The starting design, a 67-residue minibinder, sat against a cyclase from Actinomycetes with its fourth strand paired to a target strand and its second helix lying across the two ends of the target chain.

Target sequence: MFALQIEHAVKDFDMWKAVFDRDPADRAGSGVVAYRIGRPVEDEKYIVVELDFERRDQAEAFLAKLRSSVWDSPDVAPALAGSPQTRVIELVR

Starting design: FARLRRRAREAGIRAVVRATRAPNGRPPYPVLFTGERRDGRPMYQEYTFYRNLSDDEIDIALARLLR

Computed backbone of the complex, before any changes:
């Protein structure tokens, strides 16, 4: 199993969460198995998200879709601040 | 999710499936995990699942929750 890790600043957490919950990139249709959301305890205008996939290529394809269709579109992602930092990792026992 | 809950309990982790919104219990399913990390601090972690996990996936998820 593989995970896509995403973190970036947000202008407003509730505004970001509303967009996330509308799922503009279609997590279910992209092969996401599970996800979790966090915030640094010292910074409520910052998000940390980890999304799990069965295969590495699914994680990389979803990341590419986020970059091209969500993060580059201010109309879709108005709460995005700064540049997202991302990593794809292999999950181990 | 009965297997996940049972396997979590055997590892000392409580797993509570938070409410499903559709009348037929369709995905995604938020699950709250509570327990203790290896250093003794309380663990609270919500995962939202789109499907049931395989046995290997359960092992990975529980190992990550306990770290």
């Amino acid at each position: 199993m593989f995970a896509l890790q995403i973190e970036h600043a947000v202008k407003d957490f509730d505004m970001w969460k509303a967009v996330f919950d509308r799922d503009p990139a279609d997590r279910a249709g992209s092969g996401v198995v599970a996800y979790r959301i966090g915030r640094p305890v010292e910074d409520e205008k910052y998000i940390v998200v980890e999304l799990d996939f069965e295969r590495r290529d699914q994680a990389e394809a979803f990341l590419a879709k986020l970059r091209s269709s969500v993060w580059d579109s201010p109309d879709v992602a108005p709460a995005l601040a700064g540049s997202p930092q991302t990593r794809v990792i292999e999950l181990v026992r | 999710f009965a297997r996940l809950r049972r396997r979590a309990r055997e590892a000392g982790i409580r797993a509570v499936v938070r409410a499903t919104r559709a009348p037929n219990g369709r995905p995604p399913y938020p699950v709250l995990f509570t327990g203790e990390r290896r250093d003794g601090r309380p663990m609270y972690q919500e995962y939202t699942f789109y499907r049931n996990l395989s046995d290997d996936e359960i092992d990975i998820a529980l190992a990550r929750l306990l770290r």

Every structure and binding effect described here was computed, not measured.

Binder T48 and Y50 made backbone hydrogen bonds with target Y35 and V33, while binder Y47, F49 and R51 rested on target R36, A34 and V33, respectively. The Y50 side chain, just past the strand, lay among target R27, A28, V32, V33 and Y35 and hydrogen-bonded to R27. On the helix, binder D56, D59 and A63 gathered around target R93, and binder I60 and R64 leaned on target L91.

## Round 1: D56H and E57D

Honestly, the D56H/E57D mutant looked like a long step backward in predicted binding. Binder D57 still lay against target M1, as the glutamate had, but H56 gave up the salt bridge to target R93 and found no lasting partner. The missing charge was the likelier culprit, although the mutations were not tested separately.

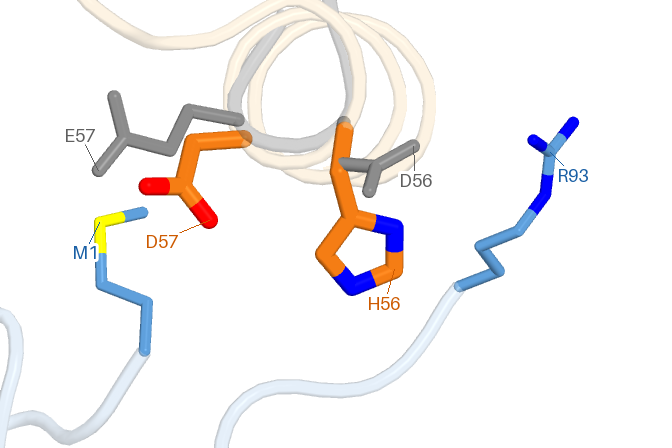
Binder D56H and E57D near target M1 and R93, with old side chains in gray, new ones in orange and target residues in blue. Each close-up shows one of several predicted models, with close polar atoms joined by dashes; only those that persist from model to model count as bonds in the text.

## Round 2: A63S and R64Y

After A63S and R64Y, the predicted affinity was much lower. Binder S63 only grazed target R93, and Y64 lost both the salt bridge to target E50 and the packing against L91. Escaping the nearby positive charge of target R36 apparently did not compensate, nor did new contacts from binder I60 to target M1 and R93.

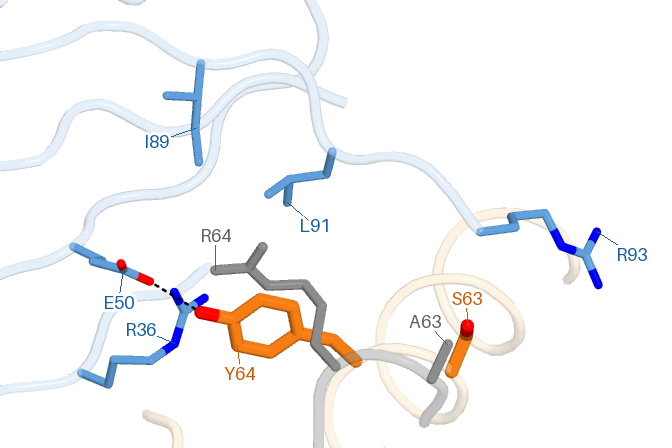
Binder A63S and R64Y with target R36, E50, L91 and R93.

## Round 3: F49R and Y50R

Carrying F49R and Y50R, the binder was expected to bind far less readily. No reliable bound arrangement emerged. The two rings had covered target A34 and the patch around A28 and V32, and adjacent positive charges probably suited that largely nonpolar surface poorly.

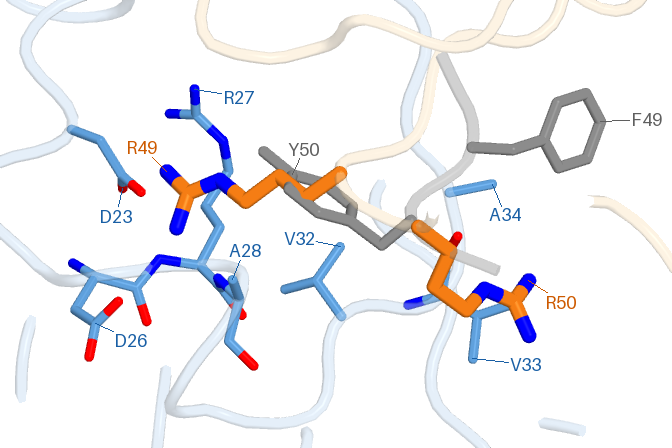
Binder F49R and Y50R laid onto the earlier pose, near target R27, A28, V32, V33 and A34.

## Round 4: D56E and I58L

The D56E/I58L mutant looked like a major setback in the predictions, and its placement was uncertain. Binder D56 had paired with target R93, whereas I58 had no persistent target contact. Glutamate keeps the charge but adds a carbon, so reach may have mattered, though L58 could also have disturbed the binder's own packing.

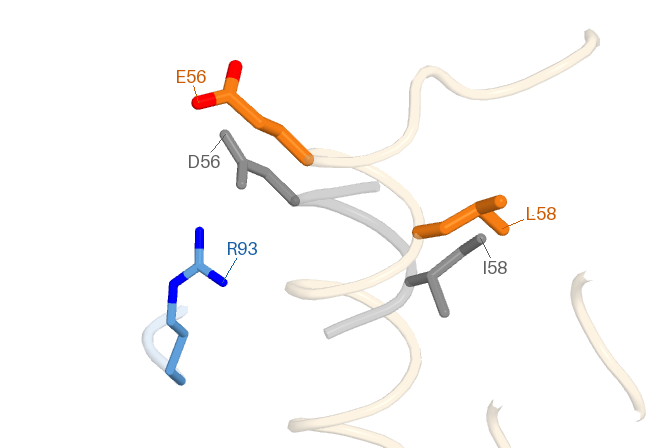
Binder D56E and I58L superimposed on the earlier pose, with target R93.

## Round 5: Y47E and L53W

After Y47E and L53W, the computed affinity fell steeply. Binder Y47 had lain against target R36, and L53, in a loop, had just brushed target V33. An acid beside arginine sounds attractive, but it sacrifices the ring's broad surface, and tryptophan demands room. Without a dependable model of the complex, neither explanation could be checked.

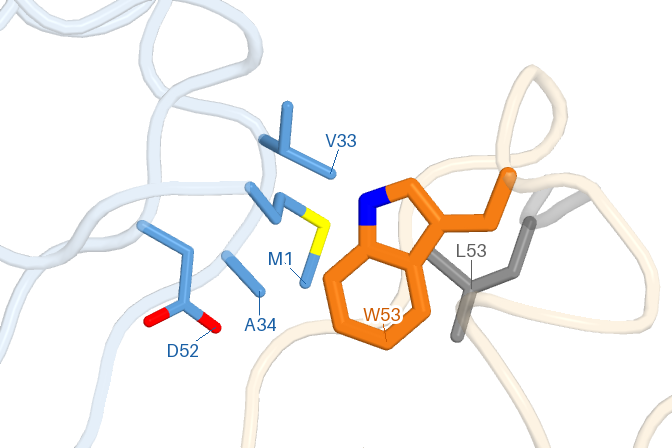
Binder L53W overlaid on the earlier pose, with target M1, V33, A34 and D52.

## Round 6: T48V

With T48V, the binder was predicted to engage the target much less readily, and it could not be placed with confidence. Binder T48 had met target Y35 through both backbone pairing and packing. Valine is nearly the same size and favors strands, so the result suggested a role for the threonine hydroxyl.

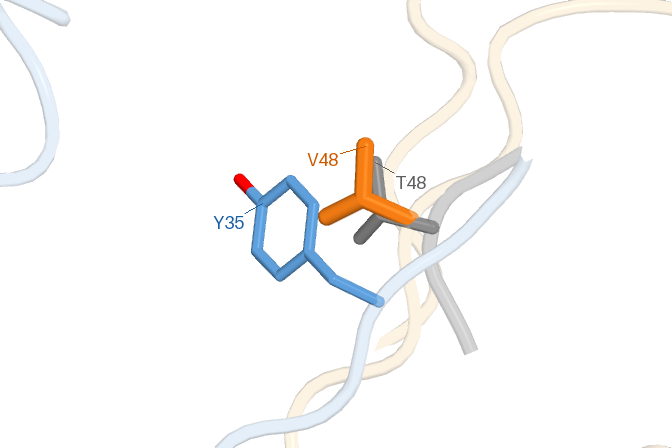
Binder T48V beside target Y35.

## Round 7: R51H

The R51H mutant looked far weaker in modelled binding. Binder R51 had reached from its loop to rest on target V33, something a shorter, stiffer histidine may not manage. Losing a positive charge near target E54 might also have hurt, but the mutant's position was too uncertain to tell.

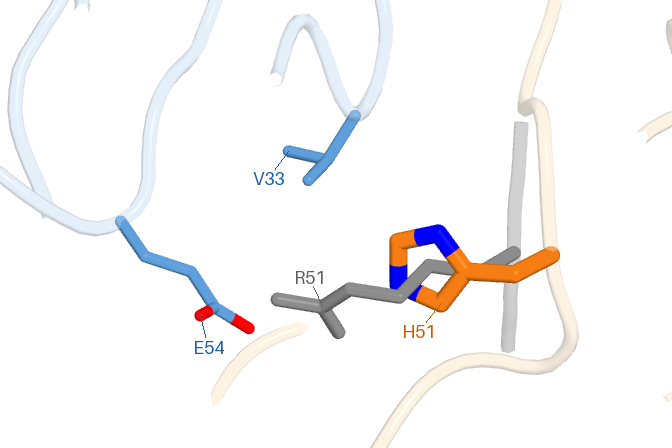
Binder R51H with target V33 and E54.

## Round 8: A63I

After A63I, the expected affinity was much lower, with no trustworthy binding geometry. Binder A63 had sat directly against target R93. Its small methyl group probably let the helix approach closely, where a branched isoleucine would crowd the arginine.

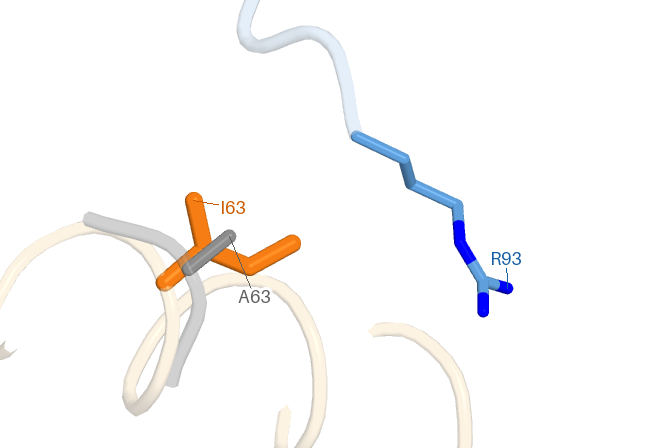
Binder A63I next to target R93.

## Round 9: Y47G and I60V

Given Y47G and I60V, the binder bound far less readily in the calculations and found no convincing seat. Both mutations removed packing surface, from positions that had faced target R36 and L91, respectively. Glycine may also have loosened the strand, but the blame could not be divided.

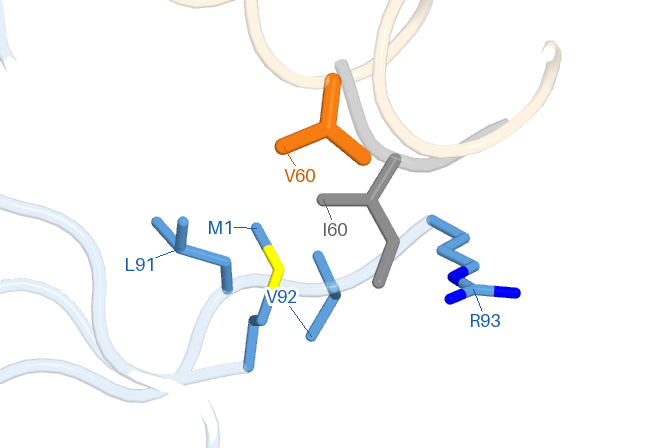
Binder I60V with target M1, L91, V92 and R93.

## Round 10: A61V

Honestly, the A61V mutant looked like an improvement in predicted binding. Binder A61, on the helix, had made no lasting target contact. Valine lightly touched target M1, and neighboring binder I60 now packed against that methionine too, so the added nonpolar bulk may have snugged up this edge of the interface. A61V was carried forward in the best design so far.

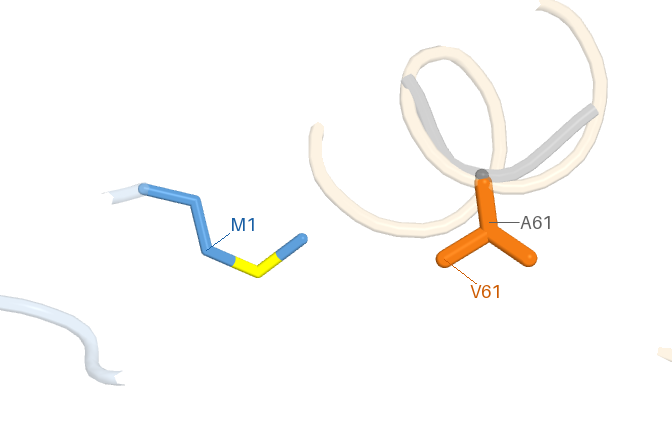
Binder A61V near target M1.

## Round 11: T48N and Y50A

After T48N and Y50A were added to the A61V design, the predicted affinity was lower. Binder N48 kept its contacts with target Y35 and added a hydrogen bond to that residue's backbone. Binder A50 held on to target V33 but lost R27, A28, V32 and Y35, which probably explained the decline. Elsewhere, target E54 gained a salt bridge with binder R51 but also came close to the like charge of binder E57.

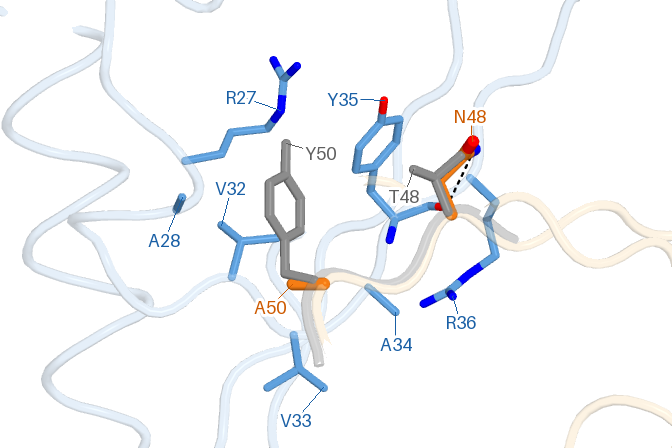
Binder T48N and Y50A with target R27, A28, V32, V33 and Y35.

## Round 12: Y50N

With Y50N, the binder was expected to bind less readily. Binder N50 preserved the backbone pairing with target V33, touched A28 and hydrogen-bonded to the V32 backbone, but no longer reached target R27 or Y35. A small polar group seemed unable to replace a ring spanning the target's helix and strand.

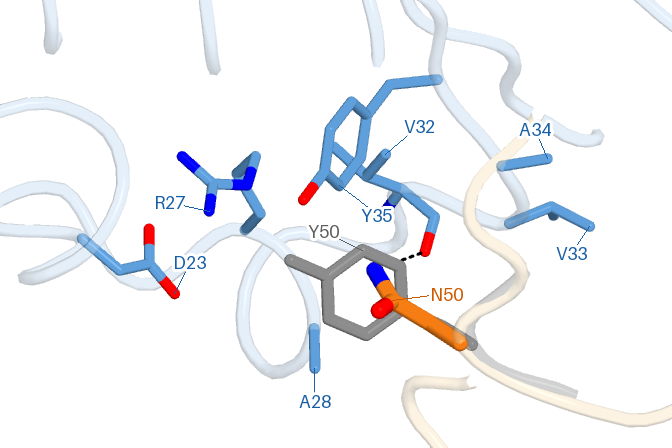
Binder Y50N among target R27, A28, V32, V33 and Y35.

## Round 13: Y47W and D59Y

The Y47W/D59Y mutant looked like a large step backward in computed affinity. Binder W47 still rested on target R36, but Y59 lost the aspartate's salt bridge and packing with target R93. Binder A63 also came off R93, and I60 off target M1. That pattern pointed toward D59Y, without clearing the tryptophan.

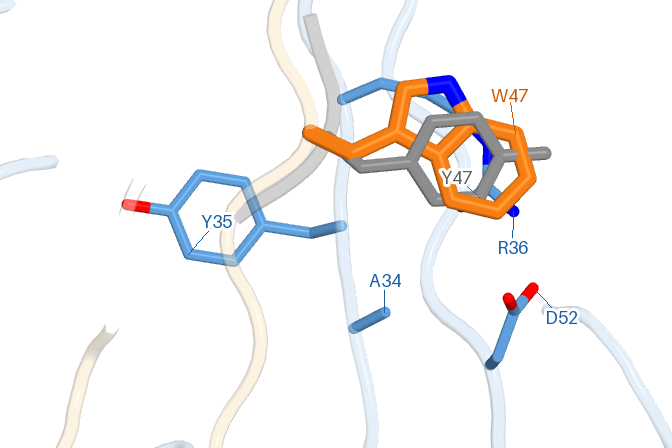
Binder Y47W with target A34, Y35, R36 and D52.

## Round 14: P28Q and E36R

After P28Q and E36R, both in the binder's third strand, the predicted affinity was higher. Neither position had steadily touched the target before. Now binder Q28 brushed target Y35, while the binder's R36 still had no partner there. Binder P23 and R26 settled against target R22 and A28, respectively, although binder Y50 lost its packing against target V33.

Removing the proline may have let the strand and preceding loop move toward the target, but neither mutation was tested alone. Both joined A61V in the best design so far.

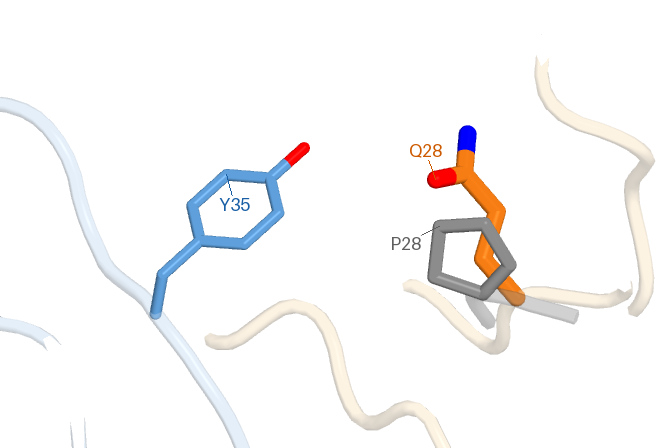
Binder P28Q beside target Y35.

## Round 15: I60Y

With I60Y on that new background, the binder was predicted to bind far less readily. The tyrosine kept isoleucine's contacts with target M1 and L91 and added V92 and R93. However, binder A63 came away from target R93, and binder R64 from target L91, as though the large ring had propped the helix off the surface. Target E54 again paired with binder R51 and drew near binder E57.

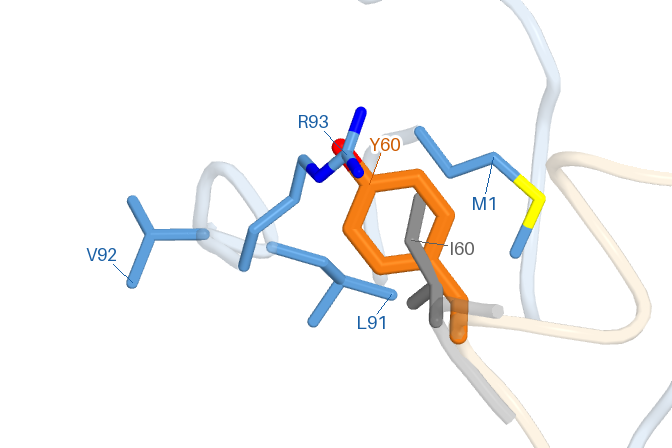
Binder I60Y with target M1, L91, V92 and R93.

## Round 16: I60L

Honestly, the I60L mutant looked like a wash in the predictions. Binder L60 reached beyond target M1 and L91 to V92 and R93, just as tyrosine had, but its neighbors kept their contacts. An aliphatic side chain of isoleucine's size apparently fitted, though touching more residues brought no clear benefit. I60 stayed.

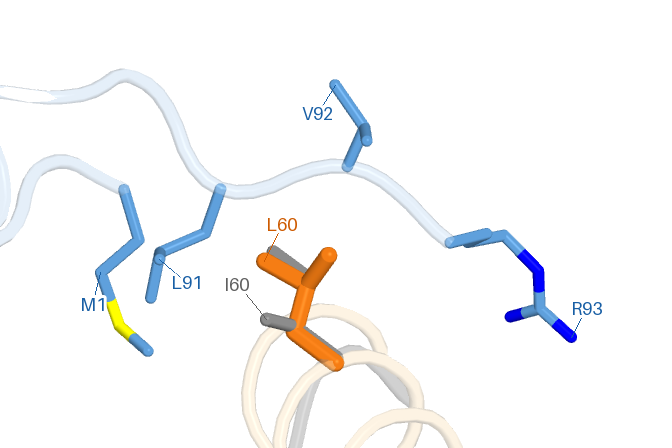
Binder I60L with target M1, L91, V92 and R93.

## Round 17: R67M

After R67M, the computed affinity was about the same. The binder's terminal R67 had hydrogen-bonded to the backbone of target R93 at the start, but in the best design so far it only skimmed V92 and R93. Methionine made no steady contact, and there was probably little to lose. R67 was retained.

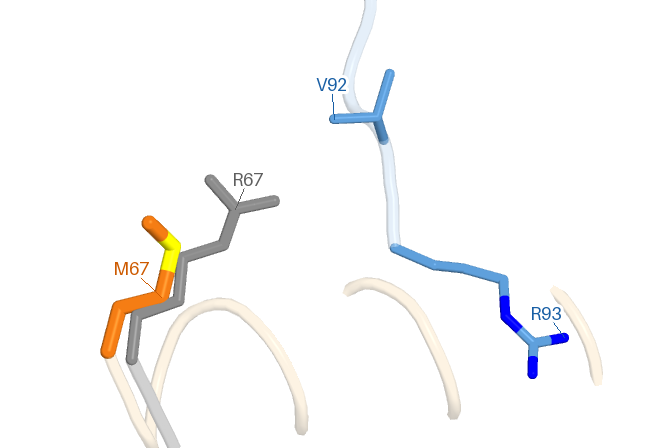
Binder R67M near target V92 and R93.

## Round 18: Q28Y and Y50R

Carrying Q28Y and Y50R, the binder was expected to bind much less readily. Binder Y28 packed against target Y35 and hydrogen-bonded to target D23. Binder R50 kept the backbone pairing but lost target R27 and Y35, while binder P23 left target R22 and binder E57 approached target E54. The other replacements of Y50 made the arginine the main suspect, and any benefit from Y28 remained unknown.

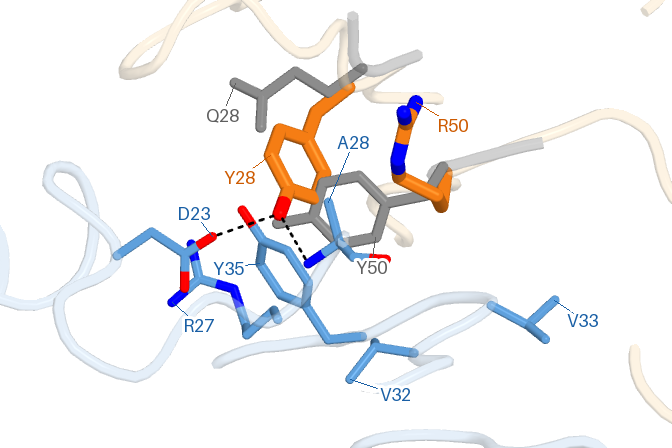
Binder Q28Y and Y50R with target D23, R27, A28, V32, V33 and Y35.

## The best design and what the target wanted

The best design overall came from round 14 and carried P28Q, E36R and A61V. Its predicted binding was far better than the starting design's, and its interface was modelled with confidence. Alongside the original strand and helix contacts, binder P23 lay against target D21 and R22, binder N24 hydrogen-bonded to target D23, and binder R26 formed a salt bridge with target D26.

Final design: FARLRRRAREAGIRAVVRATRAPNGRPQYPVLFTGRRRDGRPMYQEYTFYRNLSDDEIDIVLARLLR

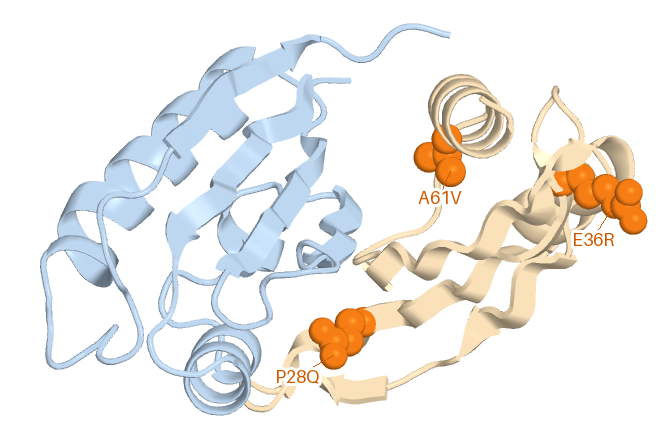
The whole final complex, with the target in pale blue, the binder in pale orange and the side chains that differ from the start as orange spheres.

The predictions favored a binder that paired its backbone with target V33 and Y35, with threonine at binder position 48, tyrosine at 50 to reach target R27, and arginine at 51. Rings at binder 47 and 49 seemed worth keeping, though they were only changed alongside other residues.

On the binder's helix, the favored pattern was aspartates at 56 and 59 and a small alanine at 63 around target R93, with arginine at 64 for target E50. The evidence for those charges also came from double mutants. Binder position 60 suited isoleucine or leucine against target M1 and L91, and 61 did better with valine than alanine. Binder Q28 and R36 were favored as a pair, perhaps because they widened the interface.

The things to avoid, by these predictions, were replacing binder Y50, stripping acids from around target R93, and forcing extra bulk into binder positions 60 or 63.